# A helical minibinder against the flank of SerB

A helical binder on the flank of phosphoserine phosphatase SerB, from Helicobacter suis, faces a mixed chemical problem. Greasy side chains from a helix and neighbouring strands lie beside charged residues and a loop, so it must cover hydrocarbon without stranding polar groups away from water.

Target sequence: MKLAVFDFDSTLIQVETLEVLAQAYKAGAEIQTITQKAMEGKMDFYESLMHRVACLKGMDFKEAKNICENLPLQQGAYEVVAGLQARGYKVVCFSGGFTLATSFFKEKLKLDGDFSNTLHVEKGALNGQVSGPMMRGDSKFELLQKLQGLLGVKQTLVVGDGANDIGMFALADVSVAFNAKEIVKKAAKIVAQTTDLREILEYV

Starting binder, 73 residues: DEEDEEDINKRVDKLSEFIEKVFDNIGKPHYKPIFKSIIKFALETADGNPELFEKILKKLKEIINEIPKEEEK

The predicted pose of the binder on its target:
């Protein structure tokens, strides 16, 4: 079995889902402060995620859903997914973001699976809580390791842009830093500085 | 087998419930969402492949048995 794992934000879509939601709810400045603390090492991934989602408390659910369903796909997203599936890959996305977006794009792109967290809703609004399999900085690594063991995966492709993808590169036969930060580029076997995901098909 | 879709959903639900109880009993509830997600995907992927399905169940049992019961953190 062959498995291809894509990061979602800034990889399968052009933007960061949480930033788009925050801007729409006028919580952008507060969330930016929390993000800065996490980047300075003053807050771990779990705390940062919990605090940033808390800033969305009260956001109308239908509005959040509409925003998530209109996020801009990365160039070549349909083609890279279909092309990998034609090469015998099961194609999944791993995201520290939200099922409200990833479940929609799983169906739209015909991914074989999506793994992300759930924004909680009460009385038609986000309640500021989140839960799921992707709550920690090492969640992607741990989940990929378990999937590889359970399914007997023989070939793994990983494509990502963020620091929380680096752990997965150690588990991958092919690792691609897609428009990534320097620390991520140094950890990947392949650096893809492009706006077109179809380039990934050249490396499999 | 024309019943595979209903059967697979029922199998996923049963195994997920069992795993949740296991992680509650050993004091590791943070594993629940991770294992629920991988169980669903792994069993759906193995649907129509009885050999792979058995391997998944065996591996899952091994993984669970390796987890310490009374971990304090």
């Amino acid at each position: 079995m062959k498995l291809a794992v894509f990061d979602f934000d800034s990889t399968l879509i052009q933007v960061e889902t949480l930033e788009v939601l925050a801007q729409a709810y006028k919580a952008g400045a507060e969330i930016q402060t929390i993000t800065q603390k996490a980047m300075e090492g003053k807050m771990d991934f779990y705390e940062s995620l919990m605090h940033r989602v808390a800033c969305l408390k009260g956001m109308d659910f239908k509005e959040a859903k509409n925003i998530c369903e209109n996020l801009p796909l990365q160039q070549g997203a349909y083609e890279v997914v279909a092309g990998l599936q034609a090469r015998g890959y099961k194609v999944v996305c791993f995201s520290g973001g939200f099922t409200l977006a990833t479940s929609f794009f799983k169906e739209k792109l015909k991914l074989d699976g999506d793994f992300s967290n759930t924004l909680h809703v009460e009385k038609g609004a986000l309640n500021g809580q989140v839960s799921g399999p992707m709550m920690r900085g090492d969640s992607k690594f741990e989940l990929l390791q378990k999937l590889q063991g359970l399914l007997g995966v023989k070939q793994t492709l990983v494509v990502g842009d963020g620091a929380n993808d680096i752990g997965m590169f150690a588990l991958a036969d092919v690792s691609v830093a897609f428009n990534a930060k320097e620390i991520v580029k140094k950890a990947a076997k392949i650096v893809a500085q492009t706006t077109d995901l179809r380039e990934i098909l050249e490396y499999v | 087998d024309e019943e595979d879709e209903e059967d697979i959903n029922k199998r996923v639900d049963k195994l997920s419930e069992f795993i949740e109880k296991v992680f509650d009993n050993i004091g590791k509830p943070h594993y629940k969402p991770i294992f629920k997600s991988i169980i669903k995907f792994a069993l759906e992927t193995a649907d129509g492949n009885p050999e792979l399905f058995e391997k998944i169940l065996k591996k899952l049992k091994e993984i669970i048995n390796e987890i310490p019961k009374e971990e304090e953190k």

Nothing was measured at the bench: every structure and every outcome here was computed.

At the start, binder helix 2 ran from the target's Gly132–Pro133 loop, past Leu143, Lys146 and Leu147, to the strands carrying Val92 and Phe115. Binder helix 3 lay over the target's Leu150 and Leu151. Each step edited the binder and was compared with the parent, the best design up to then.

## Helix 2 and the target's 139–151 helix

With H30Y/P33A/I34M/I56Y, the binder likely ranked above the starting design. His30 had only grazed the target's Arg136, whereas Tyr30 lay against Pro133 and Arg136 and hydrogen-bonded to Ser139 and Glu142. Met34 traded the target's Pro133 for Glu142, Leu143 and Lys146, while Ala33 picked up Pro133 and Tyr56 kept the leucine pair. The binder's unedited Tyr31 also gained a hydrogen bond to Glu142. No single edit could be credited, and all four were carried forward.

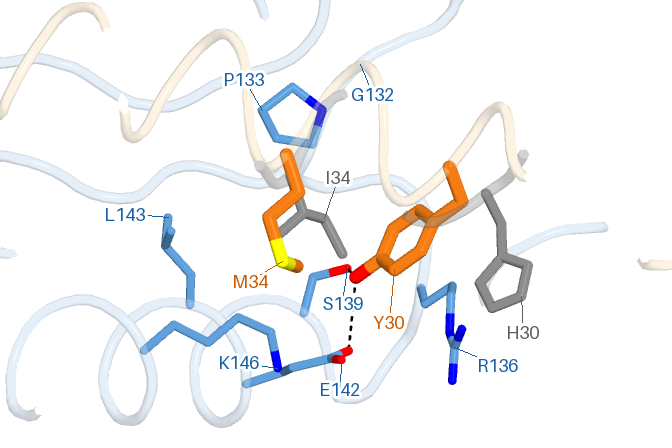
I34M and H30Y near the target's Pro133, Arg136, Ser139 and Glu142, with old side chains gray, new ones orange and target residues blue. These views use one predicted model apiece and draw its polar contacts as dashes; the discussion ignores those that don't recur across predictions.

The I38M variant was expected to bind more tightly than the parent. Met38 kept isoleucine's contacts with the target's Leu143, Lys146 and Leu147 and added Leu150. A longer, unbranched side chain probably followed this greasy helix face better. It became the parent.

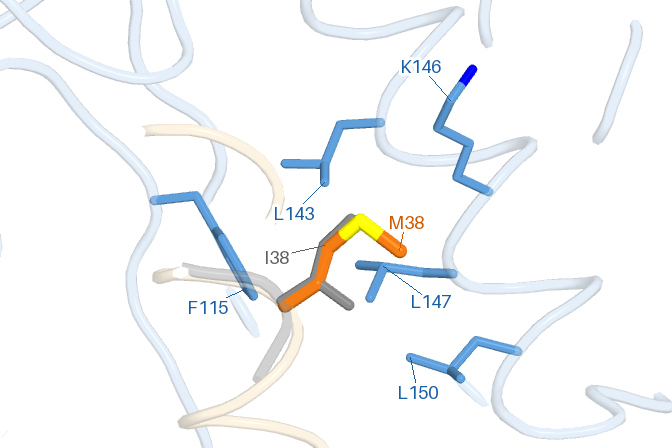
I38M beside the target's Leu143, Lys146, Leu147 and Leu150.

## The strand pocket and the polar rim

After Y31F/F41H/Y56F/I67M, modelled binding moved sharply downward, and the binder could not be placed reliably. In the parent, Phe41 had filled a pocket lined by the target's Leu3, Val92, Phe115 and Leu151, and Tyr31 had bonded to Glu142. Polar histidine in that pocket was a suspect, though this step could not isolate it.

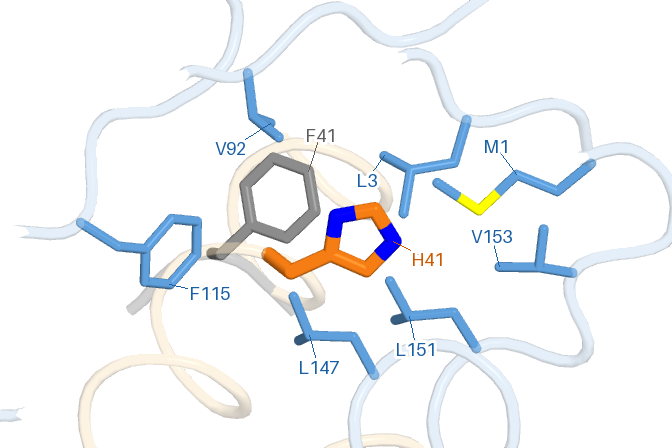
F41H, laid onto the parent's pose, among the target's Leu3, Val92, Phe115 and Leu151.

Modelled on the target, Y31D/A33R/E44D/I67S seemed a weaker binder. Asp31 swapped the hydrogen bond to the target's Glu142 for a salt bridge with Arg136, and Arg33 bonded to Ser131 but left Pro133. Positions 44 and 67 lost only glancing contacts. The binder's Tyr30, however, lost Pro133, Arg136 and its bond to Ser139, which the new polar pairs apparently did not repay.

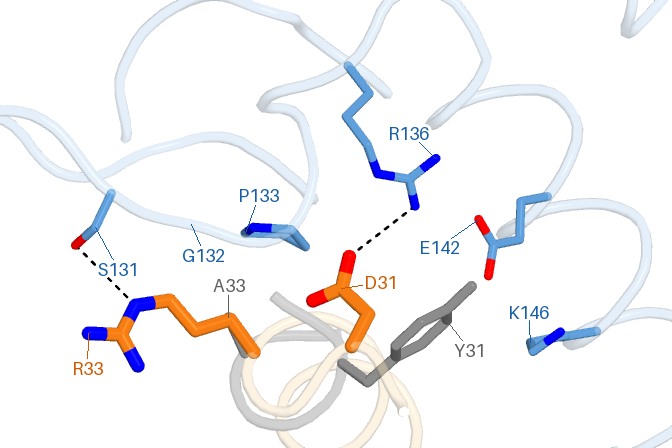
A33R and Y31D near the target's Ser131, Pro133, Arg136 and Glu142.

## The leucine pair and the pocket beside it

The M38I/Y56R variant showed reduced predicted binding. Both positions lost the target's Leu150, although Arg56 still met Leu151, and the binder's Asp47 gained a salt bridge with Lys90. Undoing I38M probably accounted for some of the drop, and a charged side chain plausibly made a poorer cover for leucines than a ring.

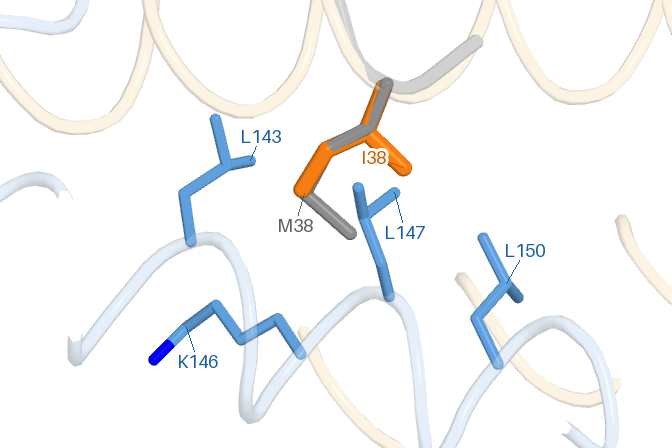
M38I against the target's Leu143, Lys146, Leu147 and Leu150.

With F41W/K59S, the binder likely ranked far below the parent. Trp41 reached the target's Lys90 and Leu147 and hydrogen-bonded to the Asp112 backbone, while Ser59 kept Leu150 but lost Gly149. The contacts hardly explained so large a fall. The bulkier ring may have fitted badly, but it was not tested alone.

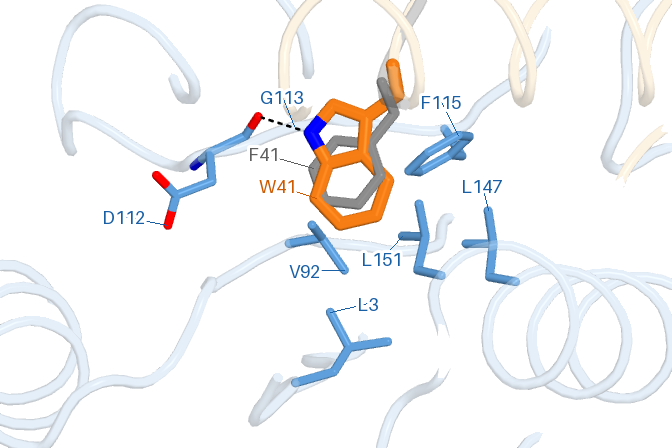
F41W among the target's Leu3, Val92, Asp112, Phe115 and Leu151.

The K21E/M34R/Y56R/P68A variant was expected to bind less tightly than the parent. Positions 21 and 68 made no lasting target contact in either design. Arg34 formed a salt bridge with the target's Glu142 but sat near the like charge of Arg136, and the binder's Tyr30 and Tyr31 both lost their bonds to Glu142. Arg56 again gave up Leu150. Either arginine could have been costly.

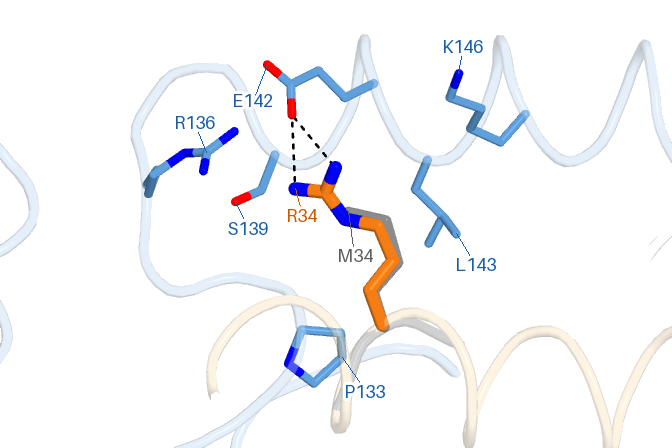
M34R near the target's Arg136, Glu142 and Leu143.

## The edges of helix 2

After T45V, modelled binding moved neither up nor down. Thr45 had rested against the target's Met1, and the similarly sized valine only brushed Met1 and Leu151. The hydroxyl seemed to matter little, and the parent stayed.

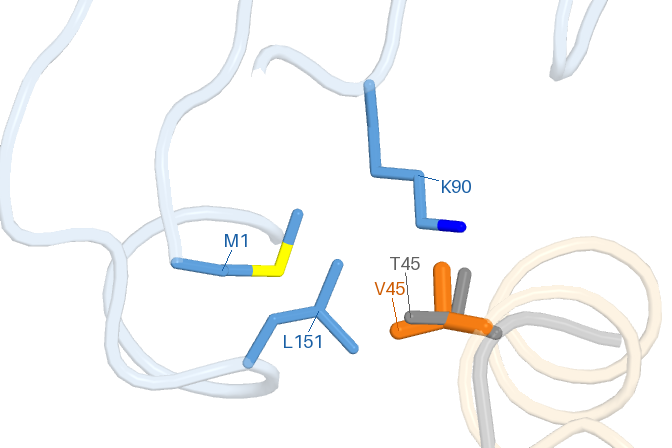
T45V near the target's Met1 and Leu151.

In the modelled complex, A33S seemed no different as a binder. Serine met the target's Gly132 and Pro133 just as alanine had, suggesting room for a small polar group. It was not kept.

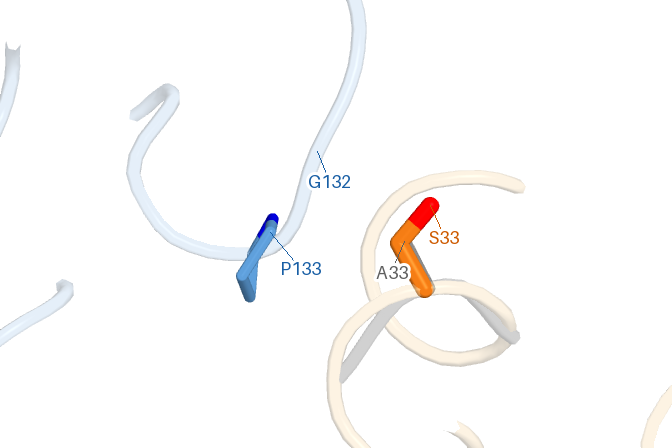
A33S beside the target's Gly132 and Pro133.

## Aromatic side chains across both helices

The I39L/Y56F variant showed improved predicted binding and became the parent. Phe56 covered the target's Leu150 and Leu151 as tyrosine had, and neither residue at 39 held a target contact. The contacts did not explain the gain. A plain ring may have suited the leucines, or Leu39 may have steadied the binder's own helix.

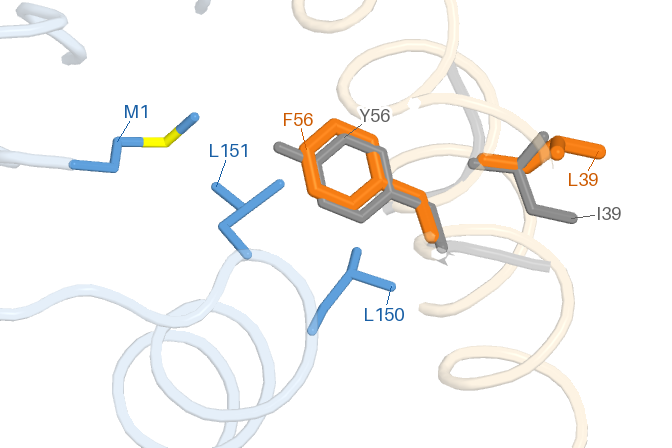
Y56F and I39L, with the target's Met1, Leu150 and Leu151.

With Y30F/F35L/K59E/L60F, the binder likely ranked below the parent. Lacking a hydroxyl, Phe30 lost the bonds to the target's Ser139 and Glu142 and touched only Arg136. Leu35 no longer reached Lys146, and Glu59 lost Gly149, while Phe60 kept Leu150. The lost hydrogen bonds were a plausible cause, though not an isolated one.

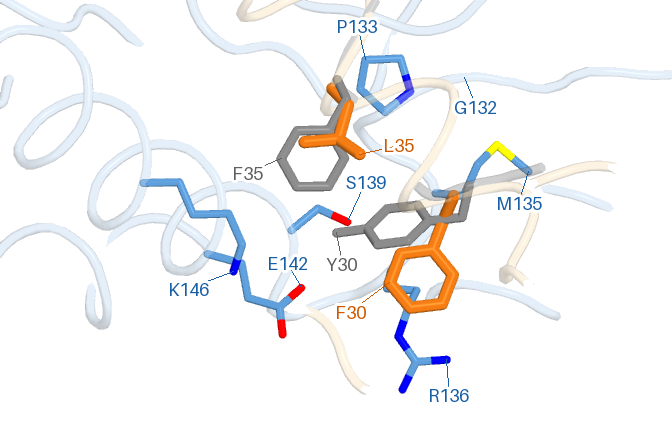
Y30F and F35L near the target's Arg136, Ser139, Glu142 and Lys146.

## From the loop to the strands

The A33D variant was expected to bind about as well as the parent. Asp33 kept both loop contacts and added a hydrogen bond to the target's Gly132 backbone, but the binder's Tyr30 lost Pro133 and its bond to Glu142. Gain and loss may have cancelled, and Ala33 stayed.

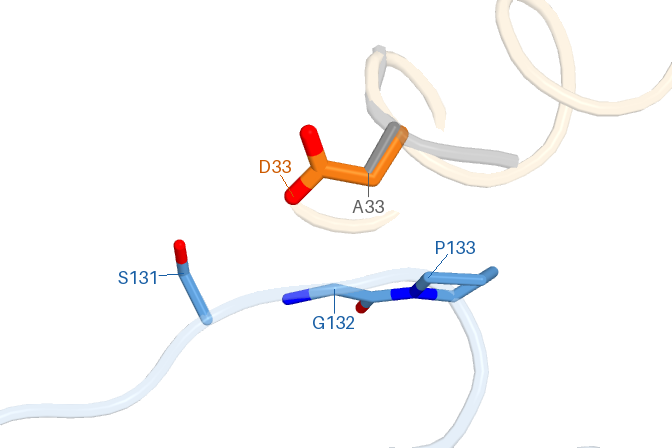
A33D beside the target's Ser131, Gly132 and Pro133.

After F41H alone, modelled binding moved steeply downward, with no dependable placement on the target. This edit was therefore enough to produce the kind of collapse seen earlier. The smaller, polar ring presumably could not replace phenylalanine against the target's Val92, Phe115 and Leu151.

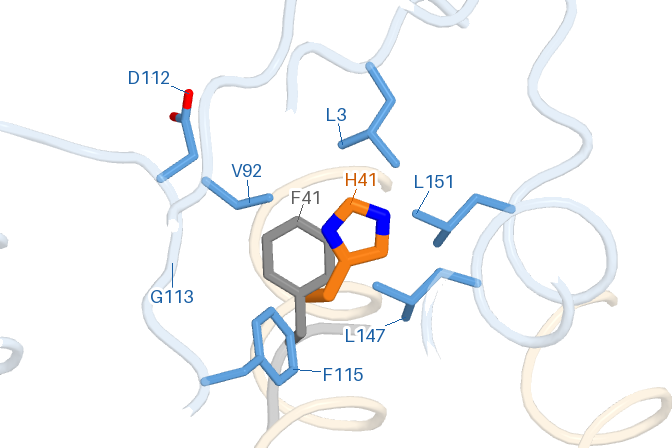
F41H, laid onto the parent's pose, near the target's Val92, Phe115, Leu147 and Leu151.

When modelled, M34A/F41H/K59N/L60E seemed a far weaker binder, again without a trustworthy complex. In the parent, Met34 had lain against the target's Leu143, and Lys59 and Leu60 against Leu150. Since His41 sufficed for such a fall, little could be learned about the other edits.

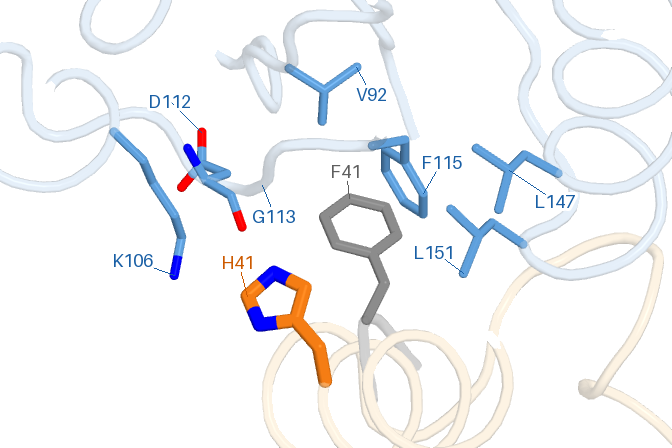
F41H, laid onto the parent's pose, with the target's Val92, Asp112, Phe115 and Leu151.

## Ring substituents at helix 3 and the pocket

The F56Y/I63W variant showed essentially unchanged predicted binding and was not kept. Tyr56 still covered the leucine pair, and Trp63 met the target's Lys146 and Leu150 as isoleucine had. Elsewhere, the binder's Tyr31 lost Glu142 and Met38 lost Leu150. This side appeared to tolerate bulk, though the edits could have offset each other.

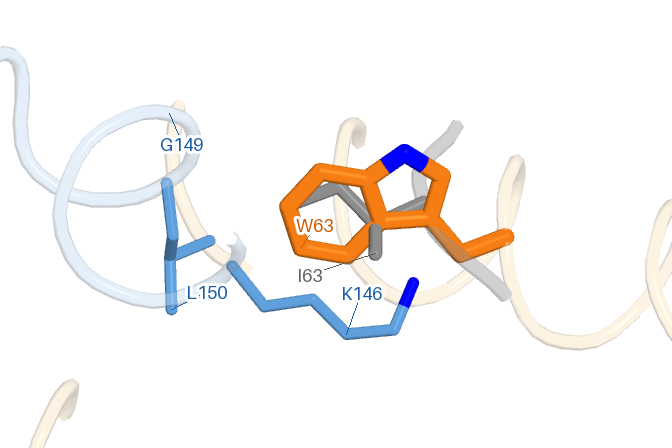
I63W beside the target's Lys146, Gly149 and Leu150.

With F41Y, the binder likely ranked below the parent. Tyr41 touched the same target residues as phenylalanine but made no hydrogen bond to them. An unpaired hydroxyl in a greasy pocket probably cost more than it returned.

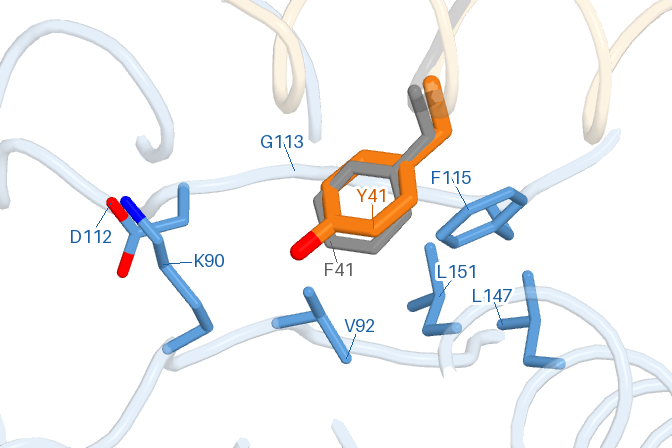
F41Y among the target's Val92, Asp112, Phe115 and Leu151.

## What this surface asks of a binder

The best design carried H30Y/P33A/I34M/I38M/I39L/I56F. It was predicted to bind far better than the start, with a confidently modelled interface.

Final binder: DEEDEEDINKRVDKLSEFIEKVFDNIGKPYYKAMFKSMLKFALETADGNPELFEKFLKKLKEIINEIPKEEEK

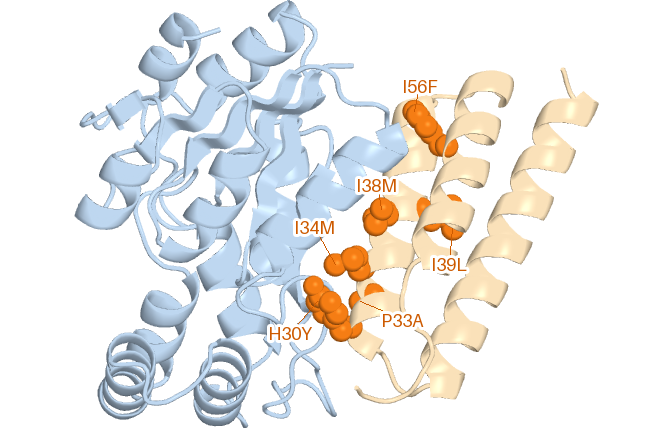
The whole final complex, with the target pale blue, the binder pale orange and side chains that differ from the start as orange spheres.

The predictions favored phenylalanine at binder position 41, in the pocket formed by the target's Val92, Phe115 and Leu151, and methionine at 38, spanning Leu143 to Leu150. On evidence from combined edits, they also favored methionine at 34, an aromatic ring at 56 over the leucine pair, and tyrosines at 30 and 31 bonding to the Ser139–Glu142 rim. Position 33 accepted alanine, serine or aspartate, and 45 accepted threonine or valine.

They argued against histidine or tyrosine at 41 and, less cleanly, against tryptophan there or arginine at 34 or 56. Above all, they disfavored gaining salt bridges at the expense of hydrophobic cover or the tyrosines' hydrogen bonds.